# Mutating a nanobody against ribonuclease P protein

The target was the ribonuclease P protein component from Rheinheimera.

Target sequence: MFQNPFRVSSPLFTILVKANQLPHPRLGLTIAKKRVKLAVHRNRIKRCVRDNFRLHQHELPGVDLVLMVKGDISNTANDELHRQLEKLWRKIARQYTAQQSA

Starting nanobody (both chains numbered sequentially): EVQLVESGGGLVQPGGSLRLSCAASGFTISNSAMAWFRQAPGKEREGVSGIHPRVGYPYYADSVKGRFTISSDNAKNTVYLQMNSLRPEDTAVYYCARNPEPSGEDLDEGYFDYWGKGTLVTVSS

Here is the predicted structure of the unmutated complex.
Amino acid sequence: MFQNPFRVSSPLFTILVKANQLPHPRLGLTIAKKRVKLAVHRNRIKRCVRDNFRLHQHELPGVDLVLMVKGDISNTANDELHRQLEKLWRKIARQYTAQQSA
Amino acid sequence: EVQLVESGGGLVQPGGSLRLSCAASGFTISNSAMAWFRQAPGKEREGVSGIHPRVGYPYYADSVKGRFTISSDNAKNTVYLQMNSLRPEDTAVYYCARNPEPSGEDLDEGYFDYWGKGTLVTVSS
Repeated sequence: MFQNPFRVSSPLFTILVKANQLPHPRLGLTIAKKRVKLAVHRNRIKRCVRDNFRLHQHELPGVDLVLMVKGDISNTANDELHRQLEKLWRKIARQYTAQQSA
Repeated sequence: EVQLVESGGGLVQPGGSLRLSCAASGFTISNSAMAWFRQAPGKEREGVSGIHPRVGYPYYADSVKGRFTISSDNAKNTVYLQMNSLRPEDTAVYYCARNPEPSGEDLDEGYFDYWGKGTLVTVSS
């Protein structure tokens, strides 16, 4: 695999991306305690991210992902989390295709 | 137990190159972010470069962009810093550090929980 890793971001999330040699994406997820202090909030966000990834992974190429949160998003509603994630999956797919086609 | 062991420091002339290594044990580097810091005599310790080894994503302080390259060999659990075009201002003790809960391109030392003992780099005529 010869593509360089890249980054996509939204107001809530940063995702680091690297092409893998598999026919499917793989998600790594880190929510720093310094950003989201209560475990109940971290667990809700993790569940939301994993569910959204599972539902939309067919839209992604074979990439390994590291998803991180940008700040204290403890009170961000699930529908906003979903909206931002869905935009990010599309950004990843577009940027991956651009690197392949260049 | 977590250990970080730096090596590769030494004396080099301006314009020269050195490659630093940081061998990690007691944890898997791809589960963390890893970084190099440096401290010159009489100065505060400052971030130099970091990497997210799971995906090989590097980042740099402005003062070293284009001259330094950070990389990792996840199979050897080791992080490297290739330092080219060295200047007298790069003279410092260089430390390897671990951030177990990365949140971006962190280079504030407060995000790092384990540190090596450092390796001295001297850039002098």

All structures and effects on binding described here were computed, not measured.

## Trial 1: Y57H + P102F + Y111F

These mutations left predicted affinity far below that of the starting design, the first reference. In that design, the binder's CDR2 residue Tyr57 lay against target Pro5, Phe6, Arg7 and Leu16. In CDR3, Pro102 met target Thr30 and Met68, and Tyr111 met target Lys34. The variant had no reliable pose, and no single mutation could be blamed.

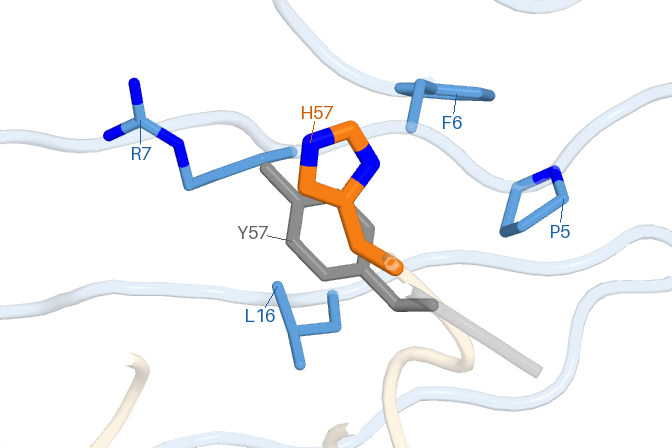
Y57H on the reference pose near target Pro5, Phe6, Arg7 and Leu16, with the old side chain gray, the new one orange and target residues blue. Here and below, any dashes link polar atoms that lie close in one sampled model; only those that persist from model to model count as bonds in the text.

## Trial 2: Y57H

On its own, Y57H made the modelled interaction much weaker, with no dependable placement of the binder. Histidine is smaller and more polar than tyrosine, so it probably covered the largely nonpolar patch around target Pro5, Phe6 and Leu16 less well.

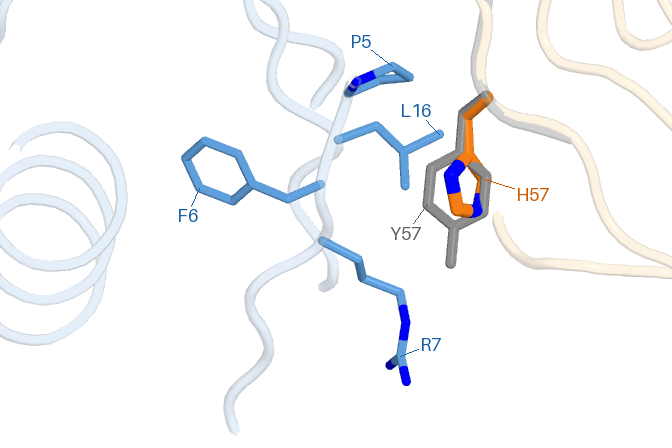
Y57H on the reference pose, with target Pro5, Phe6, Arg7 and Leu16.

## Trial 3: G56L + S103P + Y111F

Predicted affinity fell sharply with this combination. The binder's Gly56, in CDR2, had only grazed target Pro5, while Ser103, in CDR3, had hydrogen-bonded to target Arg35. Proline has no hydroxyl to make that bond and also restricts the backbone. With three mutations and an uncertain pose, however, the cause remained open.

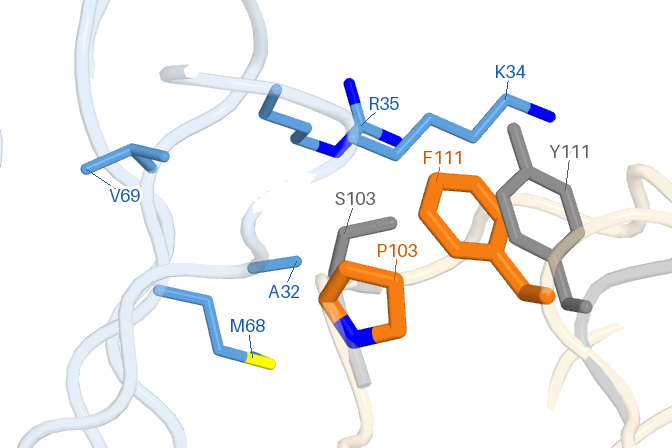
S103P and Y111F near target Ala32, Lys34, Arg35, Met68 and Val69.

## Trial 4: R54T + Y57W + Y111A

The modelled interaction became far weaker. The binder's Arg54, in CDR2, had rested on target Val66. Shortening it and Tyr111 removed packing surface, while tryptophan added bulk beside the target's Pro5 to Arg7 stretch. Any of these could have mattered, and no trustworthy pose emerged to separate them.

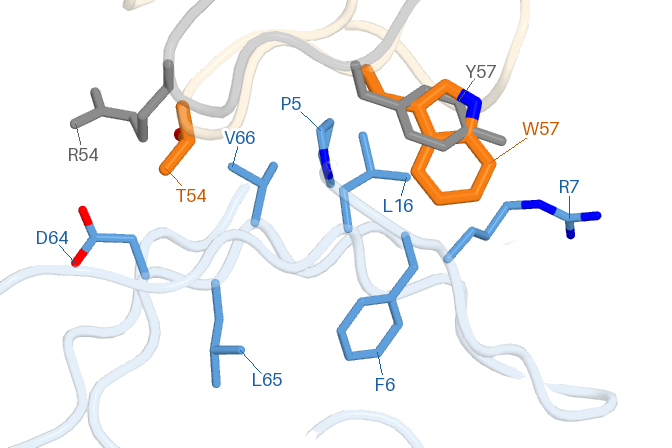
Y57W and R54T on the reference pose, with target Pro5, Phe6, Arg7, Leu16, Asp64, Leu65 and Val66.

## Trial 5: G56R

Arginine at binder position 56 gave much lower predicted affinity and no settled pose. The glycine's faint contact with target Pro5 did little to explain this. A positive charge may have been unwelcome near a target surface rich in lysine and arginine.

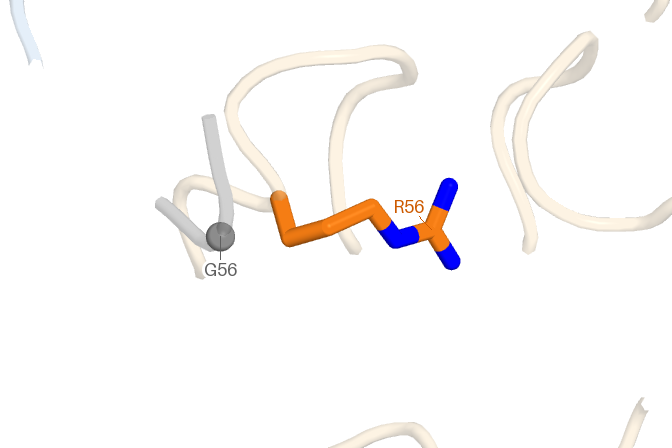
G56R, with no target residue close enough to be drawn.

## Trial 6: P102N

P102N weakened the modelled interaction greatly. The binder's proline had pressed against target Thr30 and Met68, whereas the variant could not be placed with confidence. Proline supplies a compact nonpolar surface and stiffens a loop, and the polar, more flexible asparagine probably gave up both advantages.

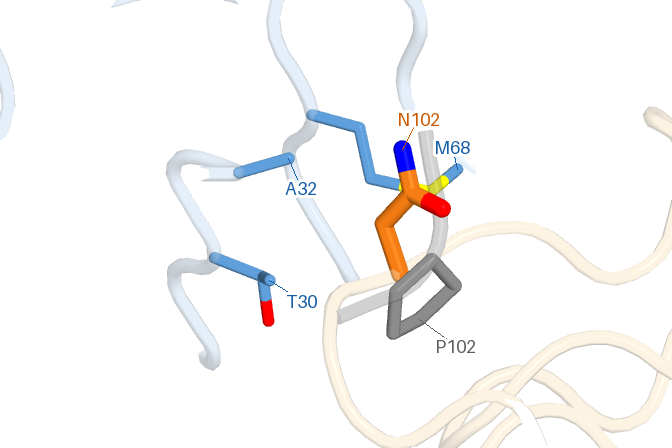
P102N on the reference pose, with target Thr30, Ala32 and Met68.

## Trial 7: V55G

Predicted affinity dropped steeply when the binder's Val55 became glycine. This CDR2 valine had sat against Leu16, Lys18 and Asp64 on the target's strands. No reliable pose remained, plausibly because removing the side chain left a gap and loosened the loop.

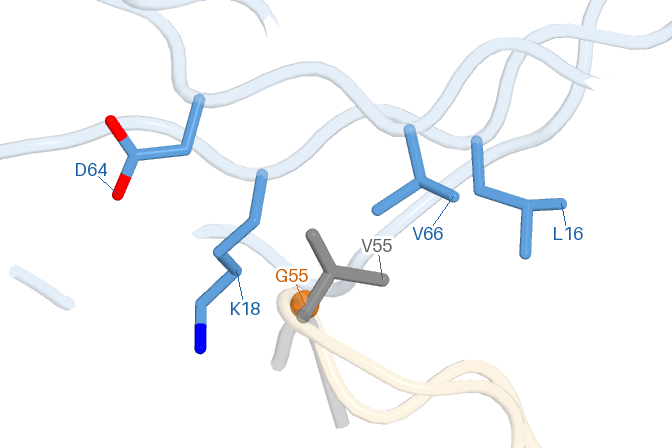
V55G on the reference pose, with target Leu16, Lys18, Asp64 and Val66.

## Trial 8: G104A

Adding this one methyl group to CDR3 made the modelled interaction much weaker and the pose uncertain. The binder's Gly104 had merely brushed target Met68, so lost contacts did not account for the result. The loop may have needed backbone angles or a tight fit that only glycine allows.

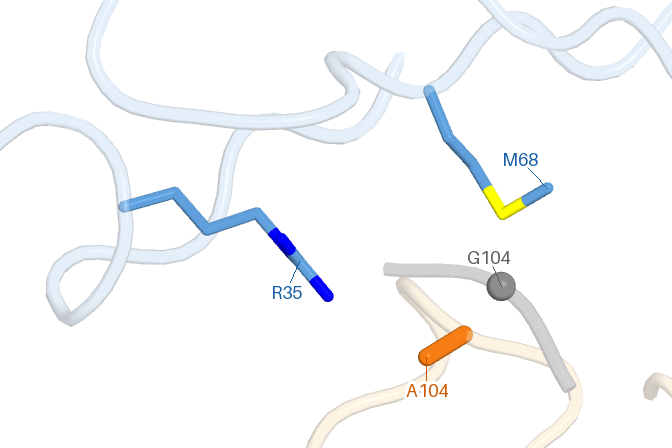
G104A near target Arg35 and Met68.

## Trial 9: H52F + P100V + S103D

Predicted affinity was higher, and this variant became the reference. In the binder's CDR2, Phe52 kept the histidine's contacts with target Leu16 and Met68, offering them a more hydrophobic ring. In CDR3, Val100 lightly touched target Thr30, where proline had made no consistent contact.

The binder's Asp103 replaced the serine's hydrogen bond to target Arg35 with packing and salt bridges to both Lys34 and Arg35, although binder Gly110 lost its backbone hydrogen bond to Lys34. A carboxylate suits this basic loop, but the gain belonged to the three mutations together.

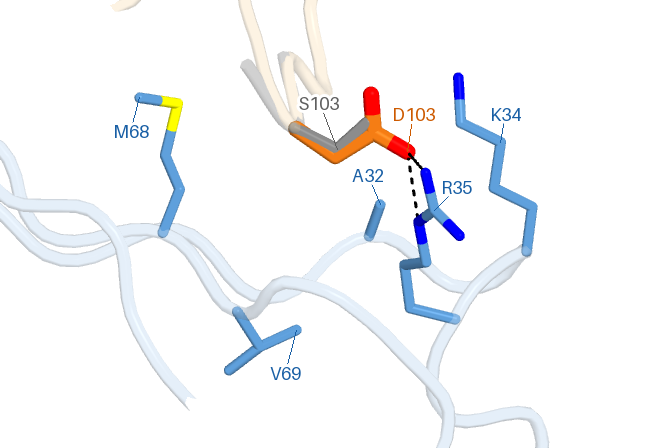
S103D near target Ala32, Lys34, Arg35, Met68 and Val69.

## Trial 10: E101D

Despite preserving the charge, E101D lowered predicted affinity greatly. The binder's Glu101, in CDR3, had lain against target Ala32 and Lys33 and hydrogen-bonded to the Lys33 backbone. The variant had no dependable pose. Aspartate is one methylene shorter and may have been unable to reach that backbone.

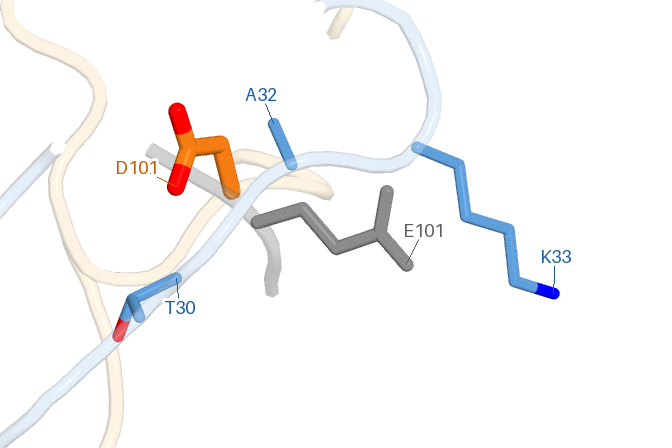
E101D on the reference pose, with target Thr30, Ala32 and Lys33.

## Trial 11: G56M

The modelled interaction got stronger with G56M, which was carried forward. Where the binder's glycine had skimmed target Pro5, methionine reached target Lys18. Its flexible, uncharged chain could plausibly lie along the lysine's hydrocarbon stem without the repulsion arginine might meet. Arginine and leucine had been tried in an earlier background, however, so the comparison was imperfect.

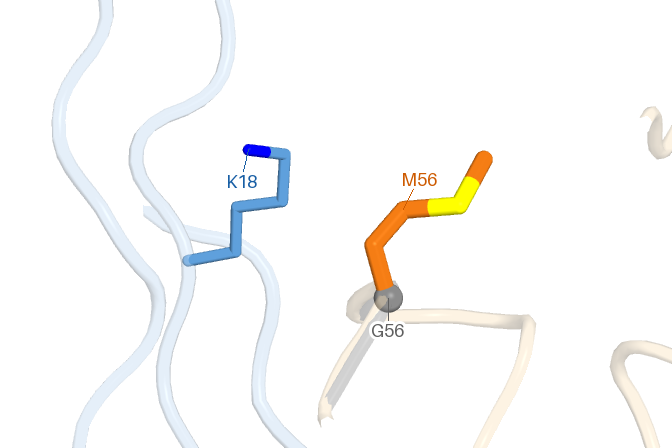
G56M beside target Lys18.

## Trial 12: Y111Q

Glutamine at binder position 111 raised predicted affinity and joined the reference. Tyrosine had simply leaned on target Lys34, while glutamine kept that contact and added a hydrogen bond. Its amide oxygen can accept a bond from the lysine's amino group, a likely source of the gain.

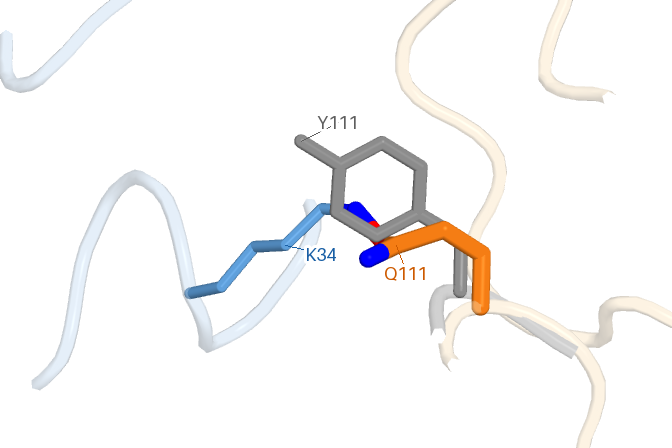
Y111Q beside target Lys34.

## Trial 13: R54E

Reversing this charge made the modelled interaction far weaker. In the reference, the binder's Arg54 packed against target Gly28 and Val66. Glutamate only grazed target Leu27, Gly28 and Leu29, and the neighboring binder Val55 lost contact with target Leu65. Even on a basic target, an acid was no substitute here, probably because this spot called for the arginine's long packing surface.

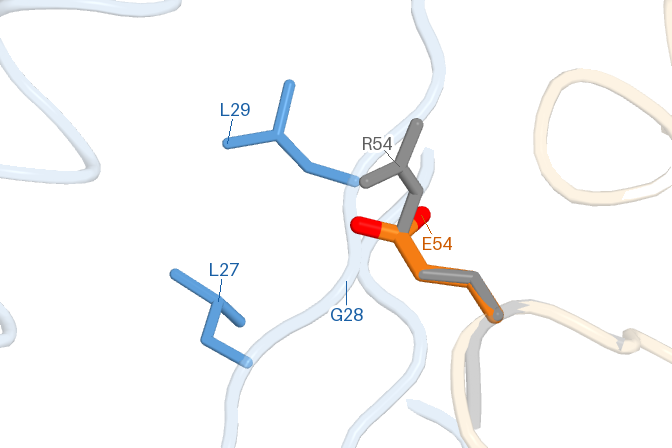
R54E near target Leu27, Gly28 and Leu29, with the earlier binder laid onto the new pose.

## Trial 14: Y57F

Predicted affinity was essentially unchanged, and the reference kept Tyr57. The binder's phenylalanine touched the same target residues, Pro5, Phe6, Arg7 and Leu16. This suggested that the six-membered ring did the work and the hydroxyl added little.

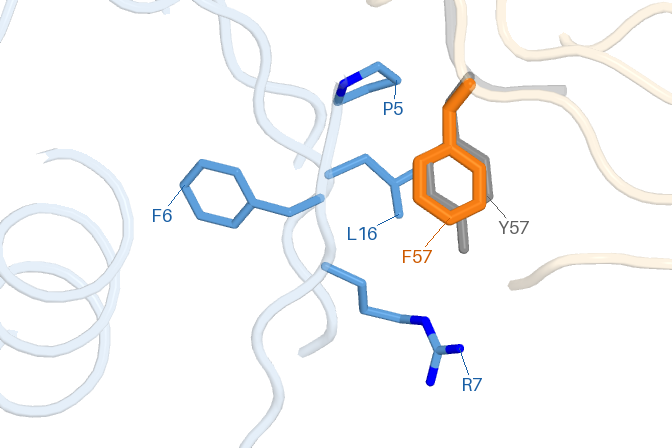
Y57F with target Pro5, Phe6, Arg7 and Leu16.

## Trial 15: Y57W + E101Q + P102F

Together these mutations weakened the modelled interaction substantially. The binder's Trp57 retained the tyrosine's partners, and Phe102 added target Val66 to Thr30 and Met68. Gln101, however, lost the hydrogen bond to the target's Lys33 backbone and only skimmed Thr30, Ala32 and Lys33.

Elsewhere, binder Phe52 lost target Met68, binder Gln111 lost its hydrogen bond to target Lys34, and binder Arg54 came near the like-charged target Arg26. New packing between binder Asp103 and target Ala32 did not compensate. The larger rings may have shifted the interface, though no mutation was isolated.

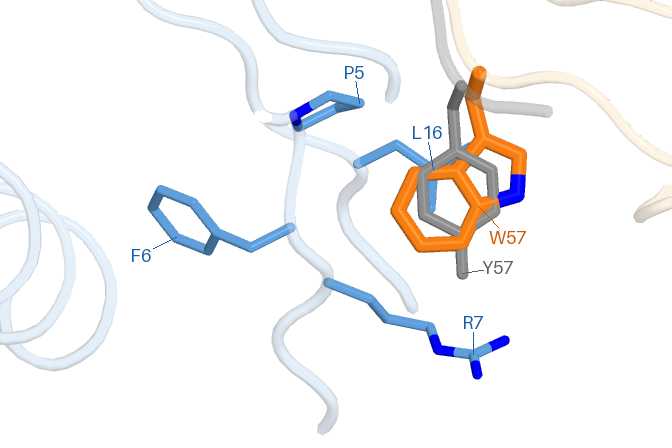
Y57W with target Pro5, Phe6, Arg7 and Leu16.

## Trial 16: V55F

Predicted affinity was much lower with V55F, and the pose became unreliable. By now the binder's valine nestled among target Leu16, Lys18, Asp64, Leu65 and Val66. Phenylalanine was probably too large for this space. Together with the glycine result, this pointed to a site with a narrow size preference.

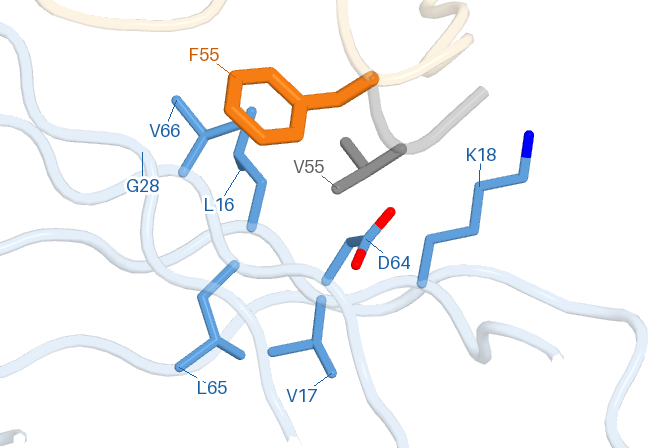
V55F near target Leu16, Val17, Lys18, Gly28, Asp64, Leu65 and Val66.

## Trial 17: Y57M

The modelled interaction weakened greatly with methionine at binder position 57. It still met target Pro5, Phe6 and Leu16 but missed Arg7, and binder Val55 lost contact with target Asp64. Hydrophobicity alone seemed insufficient. A flat benzene ring, as in tyrosine or phenylalanine, probably spanned the patch better and supported the rest of CDR2.

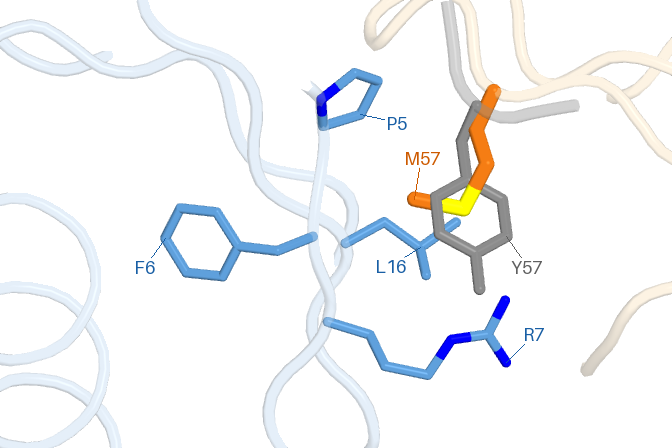
Y57M with target Pro5, Phe6, Arg7 and Leu16.

## Trial 18: F52R + V55L + P102A

This set lowered predicted affinity severely and left no credible pose. It put a charge where the binder's Phe52 had met target Leu16 and Met68, enlarged the snugly fitted Val55, and removed the proline ring beside target Thr30 and Met68. Each was a plausible liability, but their separate effects were unknown.

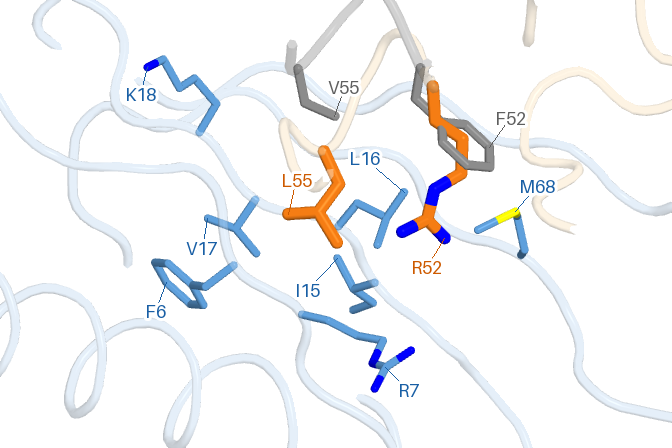
V55L and F52R on the reference pose, with target Phe6, Arg7, Ile15, Leu16, Val17, Lys18 and Met68.

## The final design and what the predictions favored

The best design came from trial 12 and carried H52F + G56M + P100V + S103D + Y111Q. Its predicted affinity was far higher than that of the starting design, and its interface was modelled with confidence.

Final sequence: EVQLVESGGGLVQPGGSLRLSCAASGFTISNSAMAWFRQAPGKEREGVSGIFPRVMYPYYADSVKGRFTISSDNAKNTVYLQMNSLRPEDTAVYYCARNVEPDGEDLDEGQFDYWGKGTLVTVSS

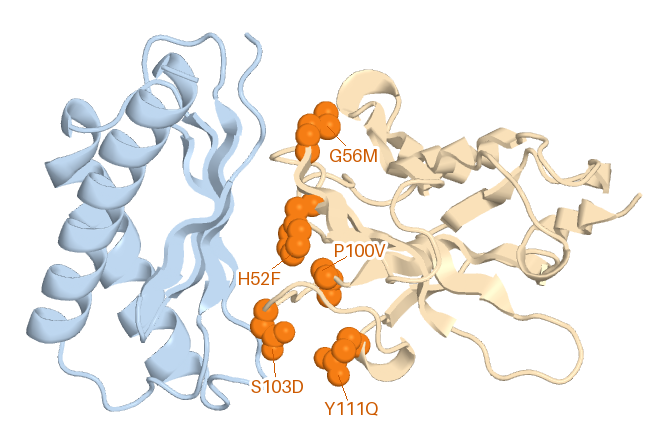
The final complex, with the target pale blue, the binder pale orange and side chains that differ from the start as orange spheres.

On the target's strands and around Pro5, the predictions favored closely fitted packing. The binder supplied Phe52 against Leu16 and Met68, the long Arg54 against Gly28 and Val66, the small, branched Val55 between Leu16 and Val66, and the compact Pro102 against Thr30 and Met68. Position 57 did best with tyrosine or phenylalanine. Methionine helped at 56, although its contact with target Lys18 was not among the final design's main contacts.

At the target's basic residues, the predictions favored well-placed acids and hydrogen bonds. The binder's Glu101 reached the Lys33 backbone, Asp103 paired with Lys34 and Arg35, Glu105 formed a salt bridge with Arg7, and Gln111 hydrogen-bonded to Lys34. The support for Phe52, Val100 and Asp103 came from their introduction as a group.

The predictions argued against glutamate at binder position 54, removing or greatly enlarging the side chain at 55, arginine at 56, and histidine or methionine at 57. In CDR3, they disfavored shortening Glu101, exchanging Pro102 for asparagine, and adding even a methyl group to Gly104.